# Minibinder substitutions against a DUF3088 family protein

Target, a DUF3088 family protein from Alphaproteobacteria: MKDQLFILAAPFPDGGFDWYCNDCATLEGAMLVNPHWVDKIDVRRVAFPRPRQEIVDLVGPDWQGCPMLVMDKDRAPGDAIIVGDYAILQDVRAIGRALTSRHGGAGPHP

Starting minibinder: GLEKYTGVFKKEKLSFDEALEKVSKTFGSLYDPELPKMILEAFFSNEEEIEFDGRTVNVKDALKVAFSSSDDEDVEIVNEGDKLEVIYYRRK

Structure prediction before any mutation:
């Protein structure tokens, strides 16, 4: 399976206003810097309201927070959470490090 | 599942001025320095909605946005008369 990167679709309405998720926007920016990732990963932009059915269908209902990187558990970094046959990361910096480590390019500055 | 939360992990009771500081960080610098005051005055007057810039704003929904700090948190906003109570929940 290609790595699956779930991002909150922006803008999204909340509390009467339009928003974007800061951490998701960071990864949108990382993809602009690393355009070769487009052929290495599946980027899935999901609607803000829960349930986030594309996530639920893949890893179940217990983990729906975005951003989320989903990988095969056999090739997952050690800091990933194991969920069934998959490993997930939800920390934006850990996701950036994992994408760079797995696919090359520029990583998040420490 | 149907259970949204692991439980309550924090509670606060805020004066008008304390709440104004928090709401101003979310809306005052982004939209209008008067908007946070309008939201809080409406809340303490038990008004459900205000009009701002041609849009209808639900008072409690706007406050929930101002007090939530991450995608895995939810909040409940309670009018305690002279204070605003915020109850923080951790989502499962």
């Amino acid at each position: 399976m290609k790595d699956q990167l779930f991002i909150l679709a922006a803008p999204f309405p909340d509390g009467g206003f339009d928003w974007y998720c800061n951490d998701c926007a960071t990864l949108e920016g990382a993809m602009l810097v690393n355009p070769h990732w487009v052929d290495k990963i599946d980027v899935r932009r999901v609607a803000f309201p829960r349930p986030r059915q594309e996530i639920v269908d893949l890893v179940g209902p217990d983990w729906q927070g975005c951003p989320m990187l989903v990988m095969d558990k056999d090739r997952a970094p050690g800091d990933a959470i194991i969920v069934g046959d998959y490993a997930i990361l939800q920390d934006v910096r850990a996701i950036g490090r994992a994408l760079t480590s797995r696919h090359g390019g520029a990583g998040p500055h420490p | 599942g149907l259970e949204k939360y692991t439980g309550v992990f924090k509670k606060e009771k805020l004066s008008f001025d304390e709440a104004l500081e928090k709401v101003s960080k979310t809306f005052g610098s982004l939209y209008d320095p008067e908007l946070p005051k309008m939201i809080l005055e409406a809340f303490f007057s038990n008004e459900e909605e205000i009009e701002f810039d041609g849009r209808t704003v639900n008072v409690k929904d706007a406050l929930k946005v101002a007090f939530s700090s991450s995608d895995d948190e939810d909040v409940e906003i309670v009018n305690e008369g002279d204070k605003l109570e915020v109850i923080y929940y951790r989502r499962k």

The starting site has two parts. Target Phe17 and Trp19 form an aromatic patch, covered by binder Phe27, Leu30, Tyr31, Leu35, Phe52, Arg55, Val57 and Val65. Among the target's loops, Arg50 and Arg52 form salt bridges with binder Asp71.

All structures and effects on binding here are computed, and none has been tested experimentally. Residues belong to the binder unless marked as the target's.

## Round 1

With tryptophan in place of Tyr31, predicted binding is weaker. The loop tyrosine rests against target Phe17, while tryptophan reaches target Trp19 as well. The added contact brings no benefit, and the contacts do not explain the loss.

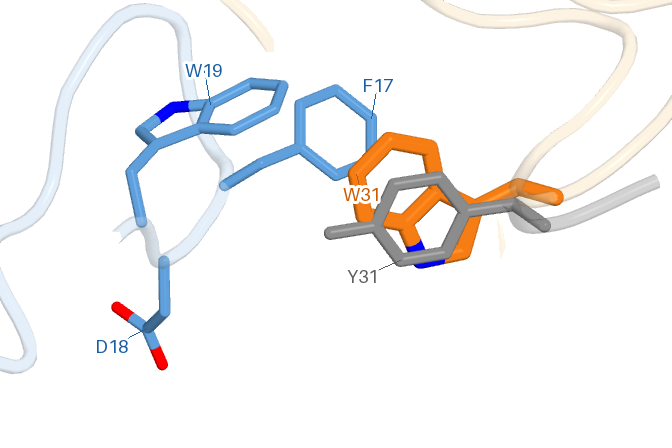
Tryptophan (orange) in place of Tyr31 (gray), with target Phe17, Asp18 and Trp19 (blue). Dashes in these pictures mark polar contacts in a single prediction; some don't hold up in repeat predictions, and the text doesn't count them.

## Round 2

Lysine in place of Phe27, isoleucine in place of Arg55 and asparagine in place of Val65 are strongly disfavored by the calculation. All three original residues cover the aromatic patch, and the variant cannot be placed reliably. Lost hydrophobic cover is a plausible cause.

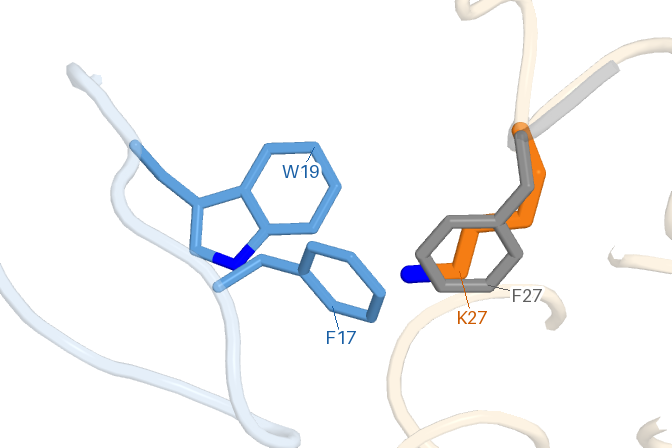
Lysine in place of Phe27, overlaid on the earlier pose beside target Phe17 and Trp19.

## Round 3

Histidine in place of Asp61, tyrosine in place of Val65 and glutamine in place of Arg91 give much lower predicted affinity. The original residues lie by target Gly15, Trp19 and Arg50, respectively. The new binding geometry is uncertain, and no single substitution can be blamed.

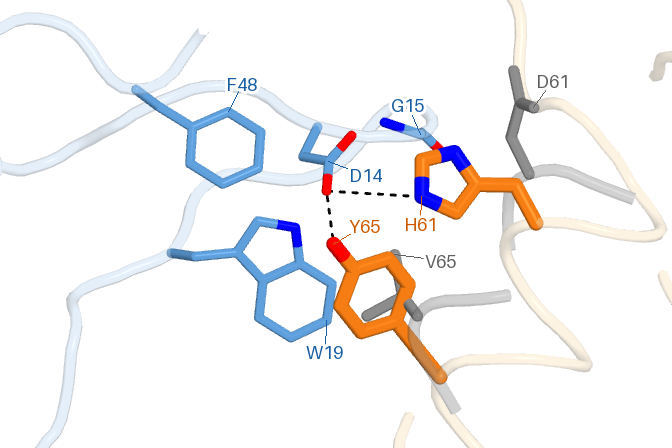
Tyrosine in place of Val65 and histidine in place of Asp61, with target Asp14, Gly15, Trp19 and Phe48.

## Round 4

Arginine in place of Val65 underperforms in silico. The valine, on helix 3, sits against target Asp14 and Trp19, whereas the variant has no dependable placement. A long, charged side chain may fit poorly here, despite the nearby acid.

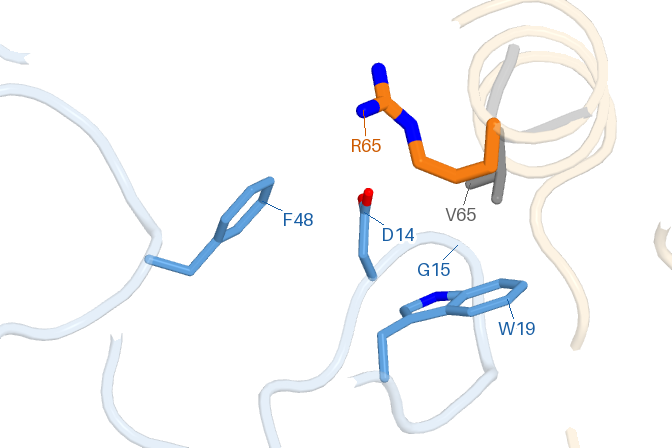
Arginine in place of Val65, with target Asp14, Gly15, Trp19 and Phe48.

## Round 5

Asparagine in place of Asp72 strengthens predicted binding and gives a new running best. This loop position shifts from grazing target Arg50 to grazing target Gly65, Cys66 and Gln90. Meanwhile, Lys92 gains contact with target Trp63 and backbone hydrogen bonds with target Gln64 and Gly65. Removing the charge may help indirectly, by letting the binder's C-terminus settle.

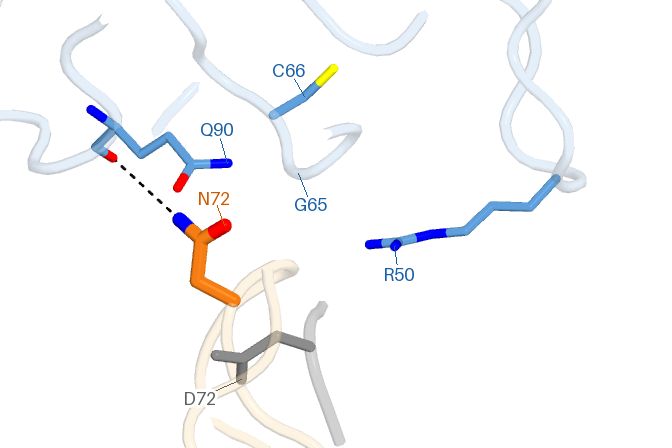
Asparagine in place of Asp72, with target Arg50, Gly65, Cys66 and Gln90.

## Round 6

Tyrosine in place of Phe27, with glycine in place of both Ala62 and Asp71, is predicted to be very damaging. No reliable complex emerges. Glycine cannot reproduce the salt bridges of Asp71 or its hydrogen bond to the target Cys66 backbone, and at position 62 it may loosen helix 3.

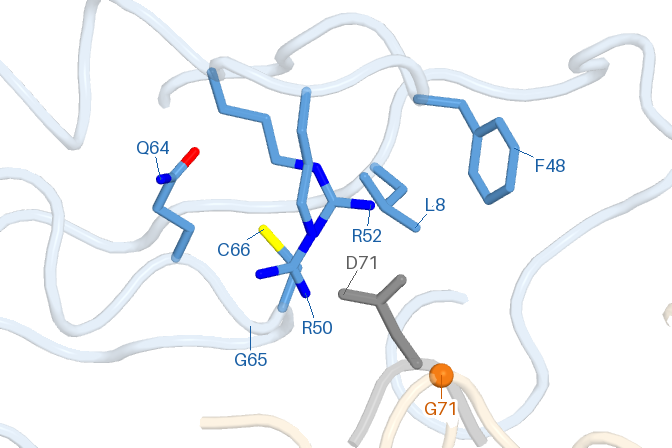
Glycine in place of Asp71, with target Leu8, Arg50, Arg52 and Cys66.

## Round 7

With tryptophan in place of Tyr31, serine in place of Ala62 and valine in place of Asn72, predicted binding is far weaker. The set repeats the unfavorable substitution beside target Phe17 and alters two light contacts. Its placement is too uncertain to explain more.

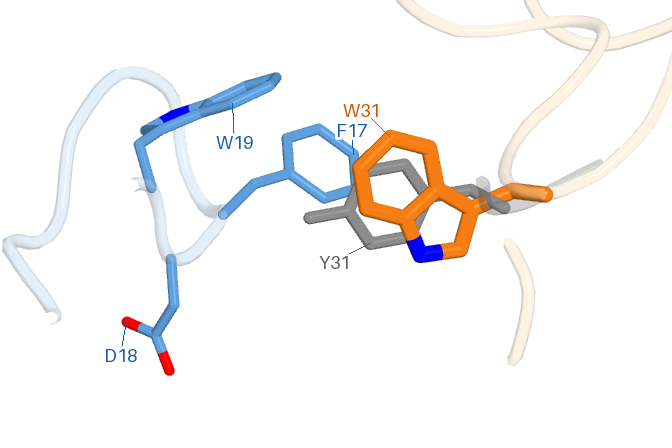
Tryptophan in place of Tyr31, with target Phe17, Asp18 and Trp19.

## Round 8

Lysine in place of Arg55 is predicted to be tolerated, but is not kept. From strand 3, arginine lies against target Phe17 and hydrogen bonds to the target Gly16 backbone. Lysine holds neither contact, suggesting that both are dispensable.

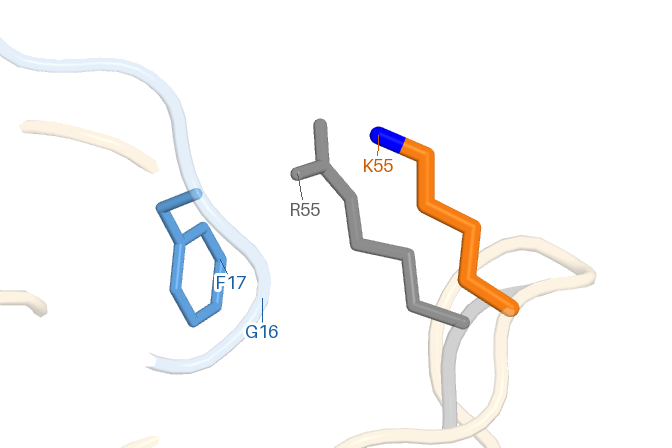
Lysine in place of Arg55, with target Gly16 and Phe17.

## Round 9

Glycine in place of Tyr31, leucine in place of Arg91 and asparagine in place of Lys92 leave predicted affinity about level, so the running best stands. Position 31 releases target Phe17, which Leu30 now touches. Leucine removes a positive charge beside target Arg50, and Asn92 keeps the backbone bonds. Gains and losses may cancel.

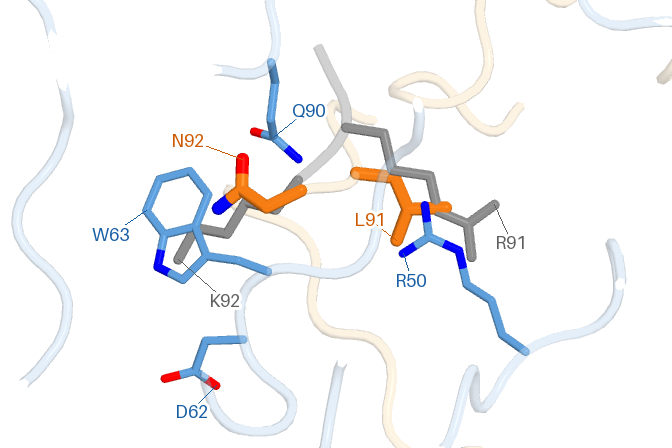
Asparagine in place of Lys92 and leucine in place of Arg91, with target Arg50, Asp62, Trp63 and Gln90.

## Round 10

Methionine in place of Tyr31, asparagine in place of Val65 and histidine in place of Asp71 greatly underperform in silico. The variant has no trustworthy pose, perhaps because it disturbs the cover on the aromatic patch and removes the acid facing the target arginines.

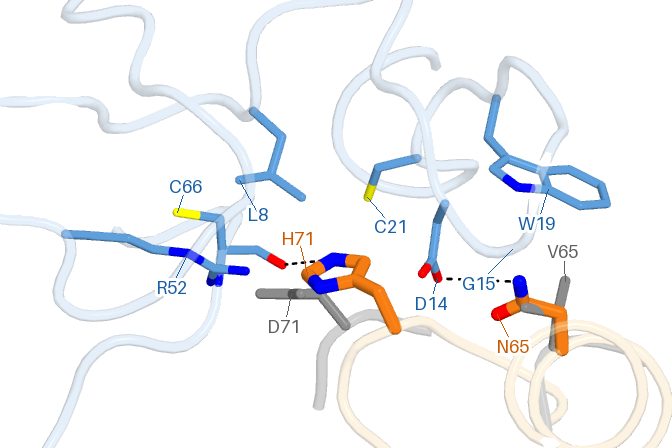
Histidine in place of Asp71 and asparagine in place of Val65, with target Leu8, Asp14, Trp19, Arg52 and Cys66.

## Round 11

Lysine in place of Glu3, methionine in place of Leu30 and asparagine in place of Lys92 are favored by the calculation and carried forward. In its loop, flexible Met30 settles against target Trp19, which leucine only brushes. Asn92 keeps the backbone bonds but leaves target Asp62, and Lys3 has no stable contact. Closer packing may explain the gain, although methionine is not tested alone.

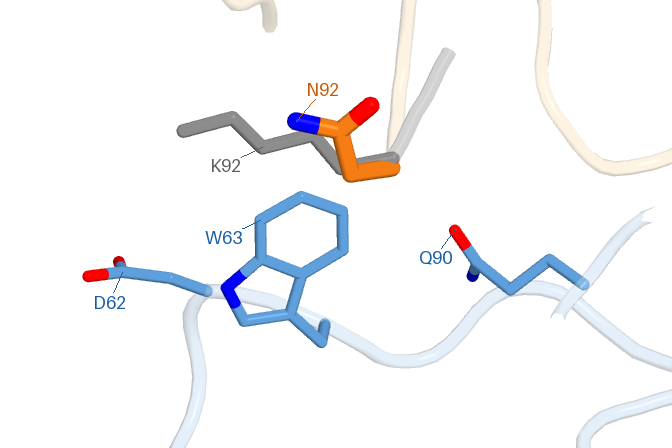
Asparagine in place of Lys92, with target Asp62, Trp63 and Gln90.

## Round 12

With tyrosine in place of both Phe27 and Lys83, and alanine in place of Ser45, predicted affinity is higher, and all three are kept. On helix 1, Tyr27 preserves the packing against target Phe17 and Trp19, while the other two stay off the interface. Asn58 gains a backbone hydrogen bond with target Gly15. The credit cannot be divided.

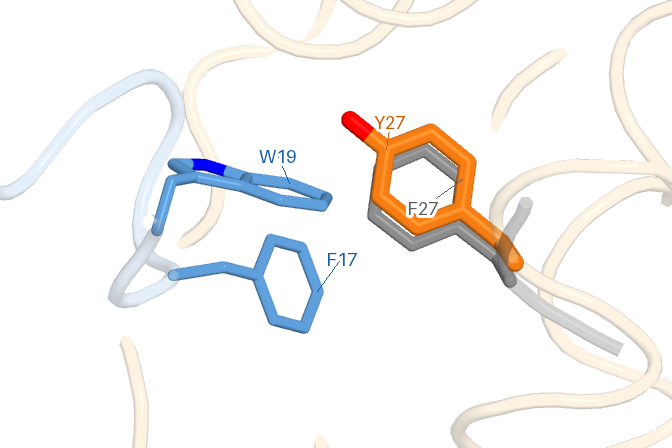
Tyrosine in place of Phe27, with target Phe17 and Trp19.

## Round 13

Alanine in place of Ser24, aspartate in place of Arg91 and isoleucine in place of Asn92 make predicted binding much weaker. Position 24 remains out of contact, and Asp91 forms no salt bridge with target Arg50. Ile92 loses the backbone bonds to target Gln64, Gly65 and Gln90, suggesting a dislodged C-terminus.

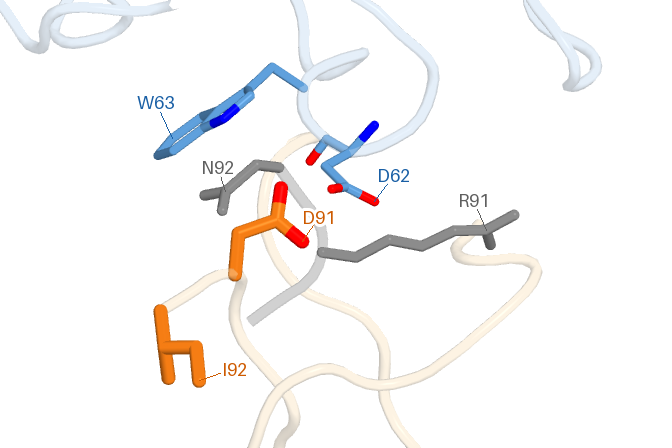
Isoleucine in place of Asn92 and aspartate in place of Arg91 near target Asp62 and Trp63, with the old binder overlaid on the new pose.

## Round 14

Phenylalanine in place of Ala62 is strongly disfavored by the calculation. Alanine, on helix 3, just reaches target Gly15. The new ring meets target Phe17, but Thr26, Val57 and Asn58 lose their respective contacts with target Trp19, Phe17 and Gly15. Its bulk probably wedges the surfaces apart.

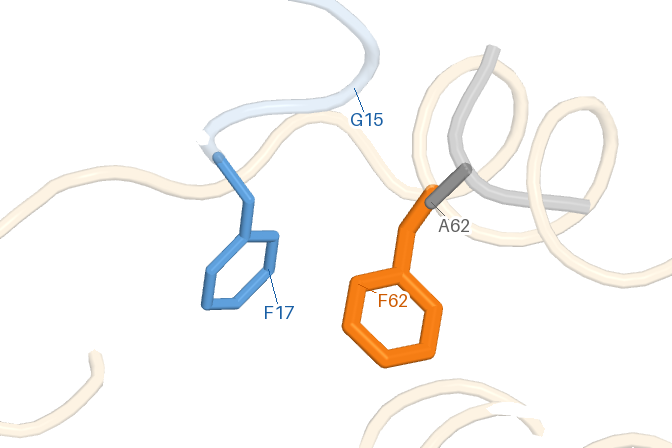
Phenylalanine in place of Ala62, with target Gly15 and Phe17.

## Round 15

Isoleucine in place of Arg91 is predicted to be advantageous and joins the running best. On strand 5, arginine presses against the like charge of target Arg50, which neutral isoleucine only skims. Leu2, Lys3 and Lys4 gain contacts with target Gln64, Arg50 and Asp62, though Asn72 loses a hydrogen bond to target Gln90. Relief of repulsion is a likely reason; in the earlier replacements here, accompanying substitutions could mask it.

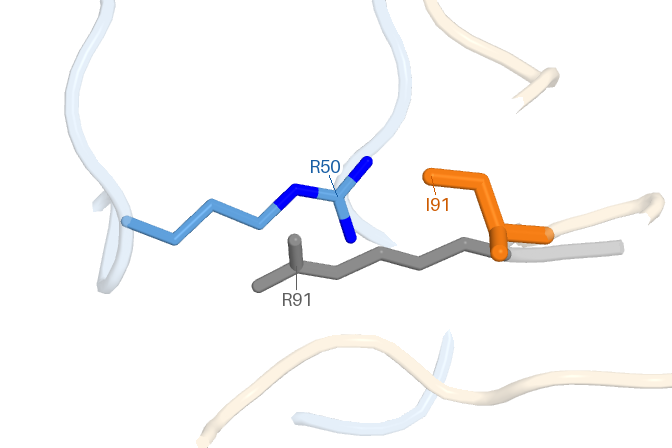
Isoleucine in place of Arg91, with target Arg50.

## Round 16

Lysine in place of Asp32 lowers predicted affinity. Neither side chain at this loop position steadily touches the target, and Lys4 even gains a salt bridge with target Asp62. The contacts leave this result unexplained.

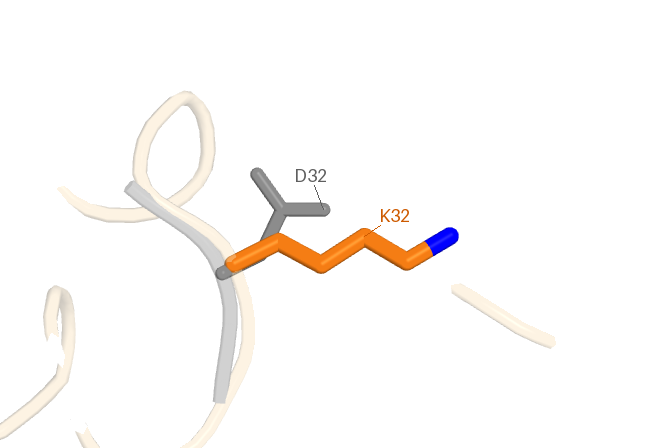
Lysine in place of Asp32, with no target residue near enough to draw.

## Round 17

Glutamine in place of Asp61, serine in place of Asp71 and histidine in place of Asn92 are predicted to be severely damaging. Gln61 trades a like-charge pairing with target Asp14 for a hydrogen bond, and His92 keeps most terminal contacts. Ser71 still bonds to target Cys66 but loses target Leu8, Arg50 and the Arg52 salt bridge. The missing carboxylate is a plausible, though not isolated, cause.

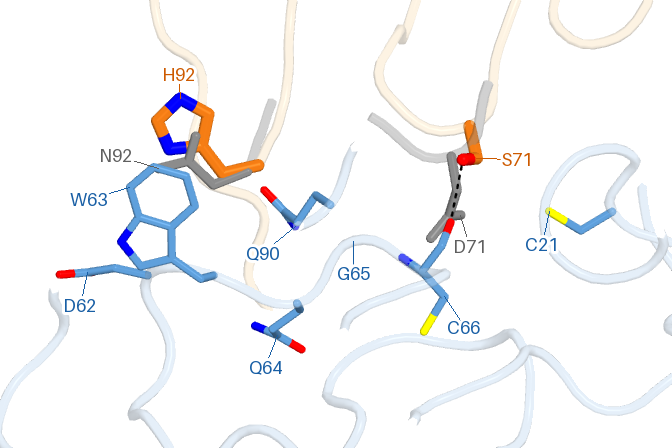
Histidine in place of Asn92 and serine in place of Asp71, with target Asp62 through Cys66 and Gln90.

## Round 18

Phenylalanine in place of Leu2 leaves predicted binding essentially unchanged and is not adopted. This N-terminal residue loses contact with target Pro51 but keeps its backbone hydrogen bond to target Gln64, so the side chain may matter little.

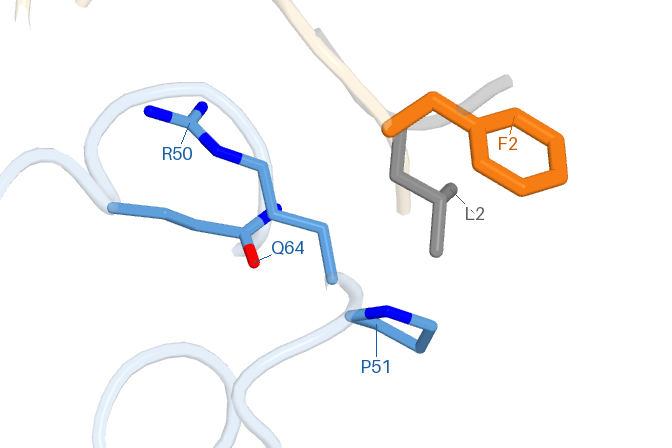
Phenylalanine in place of Leu2, with target Arg50, Pro51 and Gln64.

## Round 19

Tyrosine in place of Phe52 is neutral in silico, and the running best stands. Although this strand 2 position touches target Phe17 in the starting design, neither ring does so steadily now, which probably leaves the hydroxyl little to affect.

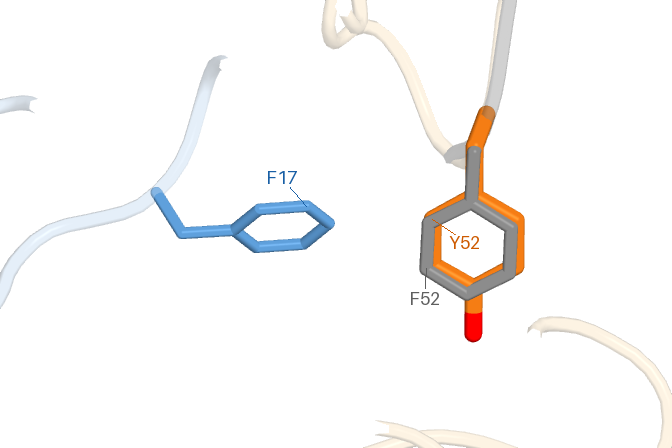
Tyrosine in place of Phe52, with target Phe17.

## What this target wants

The overall best is the design from round 15, with a confidently modeled interface and much stronger predicted binding than the start. It carries Lys3, Tyr27, Met30, Ala45, Asn72, Tyr83, Ile91 and Asn92.

Final sequence: GLKKYTGVFKKEKLSFDEALEKVSKTYGSMYDPELPKMILEAFFANEEEIEFDGRTVNVKDALKVAFSSSDNEDVEIVNEGDYLEVIYYRIN

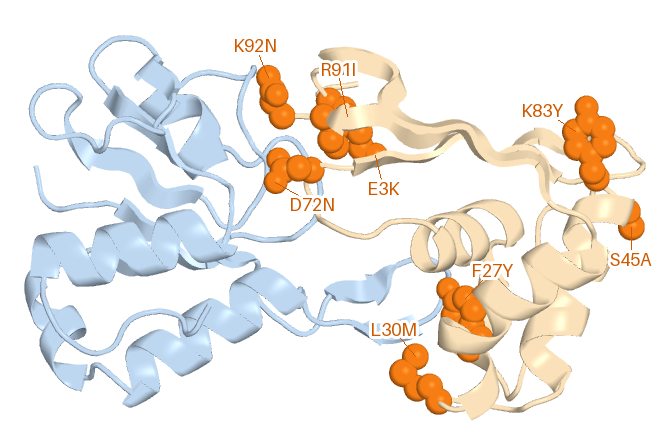
The final complex, with the target pale blue, the binder pale orange and substituted side chains as orange spheres.

The predictions favor close, largely hydrophobic cover over target Phe17 and Trp19: an aromatic ring at 27, methionine at 30, tyrosine rather than tryptophan at 31, and compact valine at 65. Small Ala62 appears to leave room for Asn58 to pair with the target Gly15 backbone.

At the target's loops, they favor aspartate at 71 facing target Arg52, neutral asparagine at 72, and uncharged isoleucine at 91 beside target Arg50. Position 92 needs a residue, such as asparagine, that preserves the backbone bonds to target Gln64, Gly65 and Gln90. The preferences at 27, 30, 71 and 92 rest on combined substitutions and are less certain.

The predictions argue against bulk at 62, arginine at 65 or 91, lysine at 32, and combinations that remove the acid at 71 or unseat the C-terminus. They also caution against adding a contact at the expense of those around it.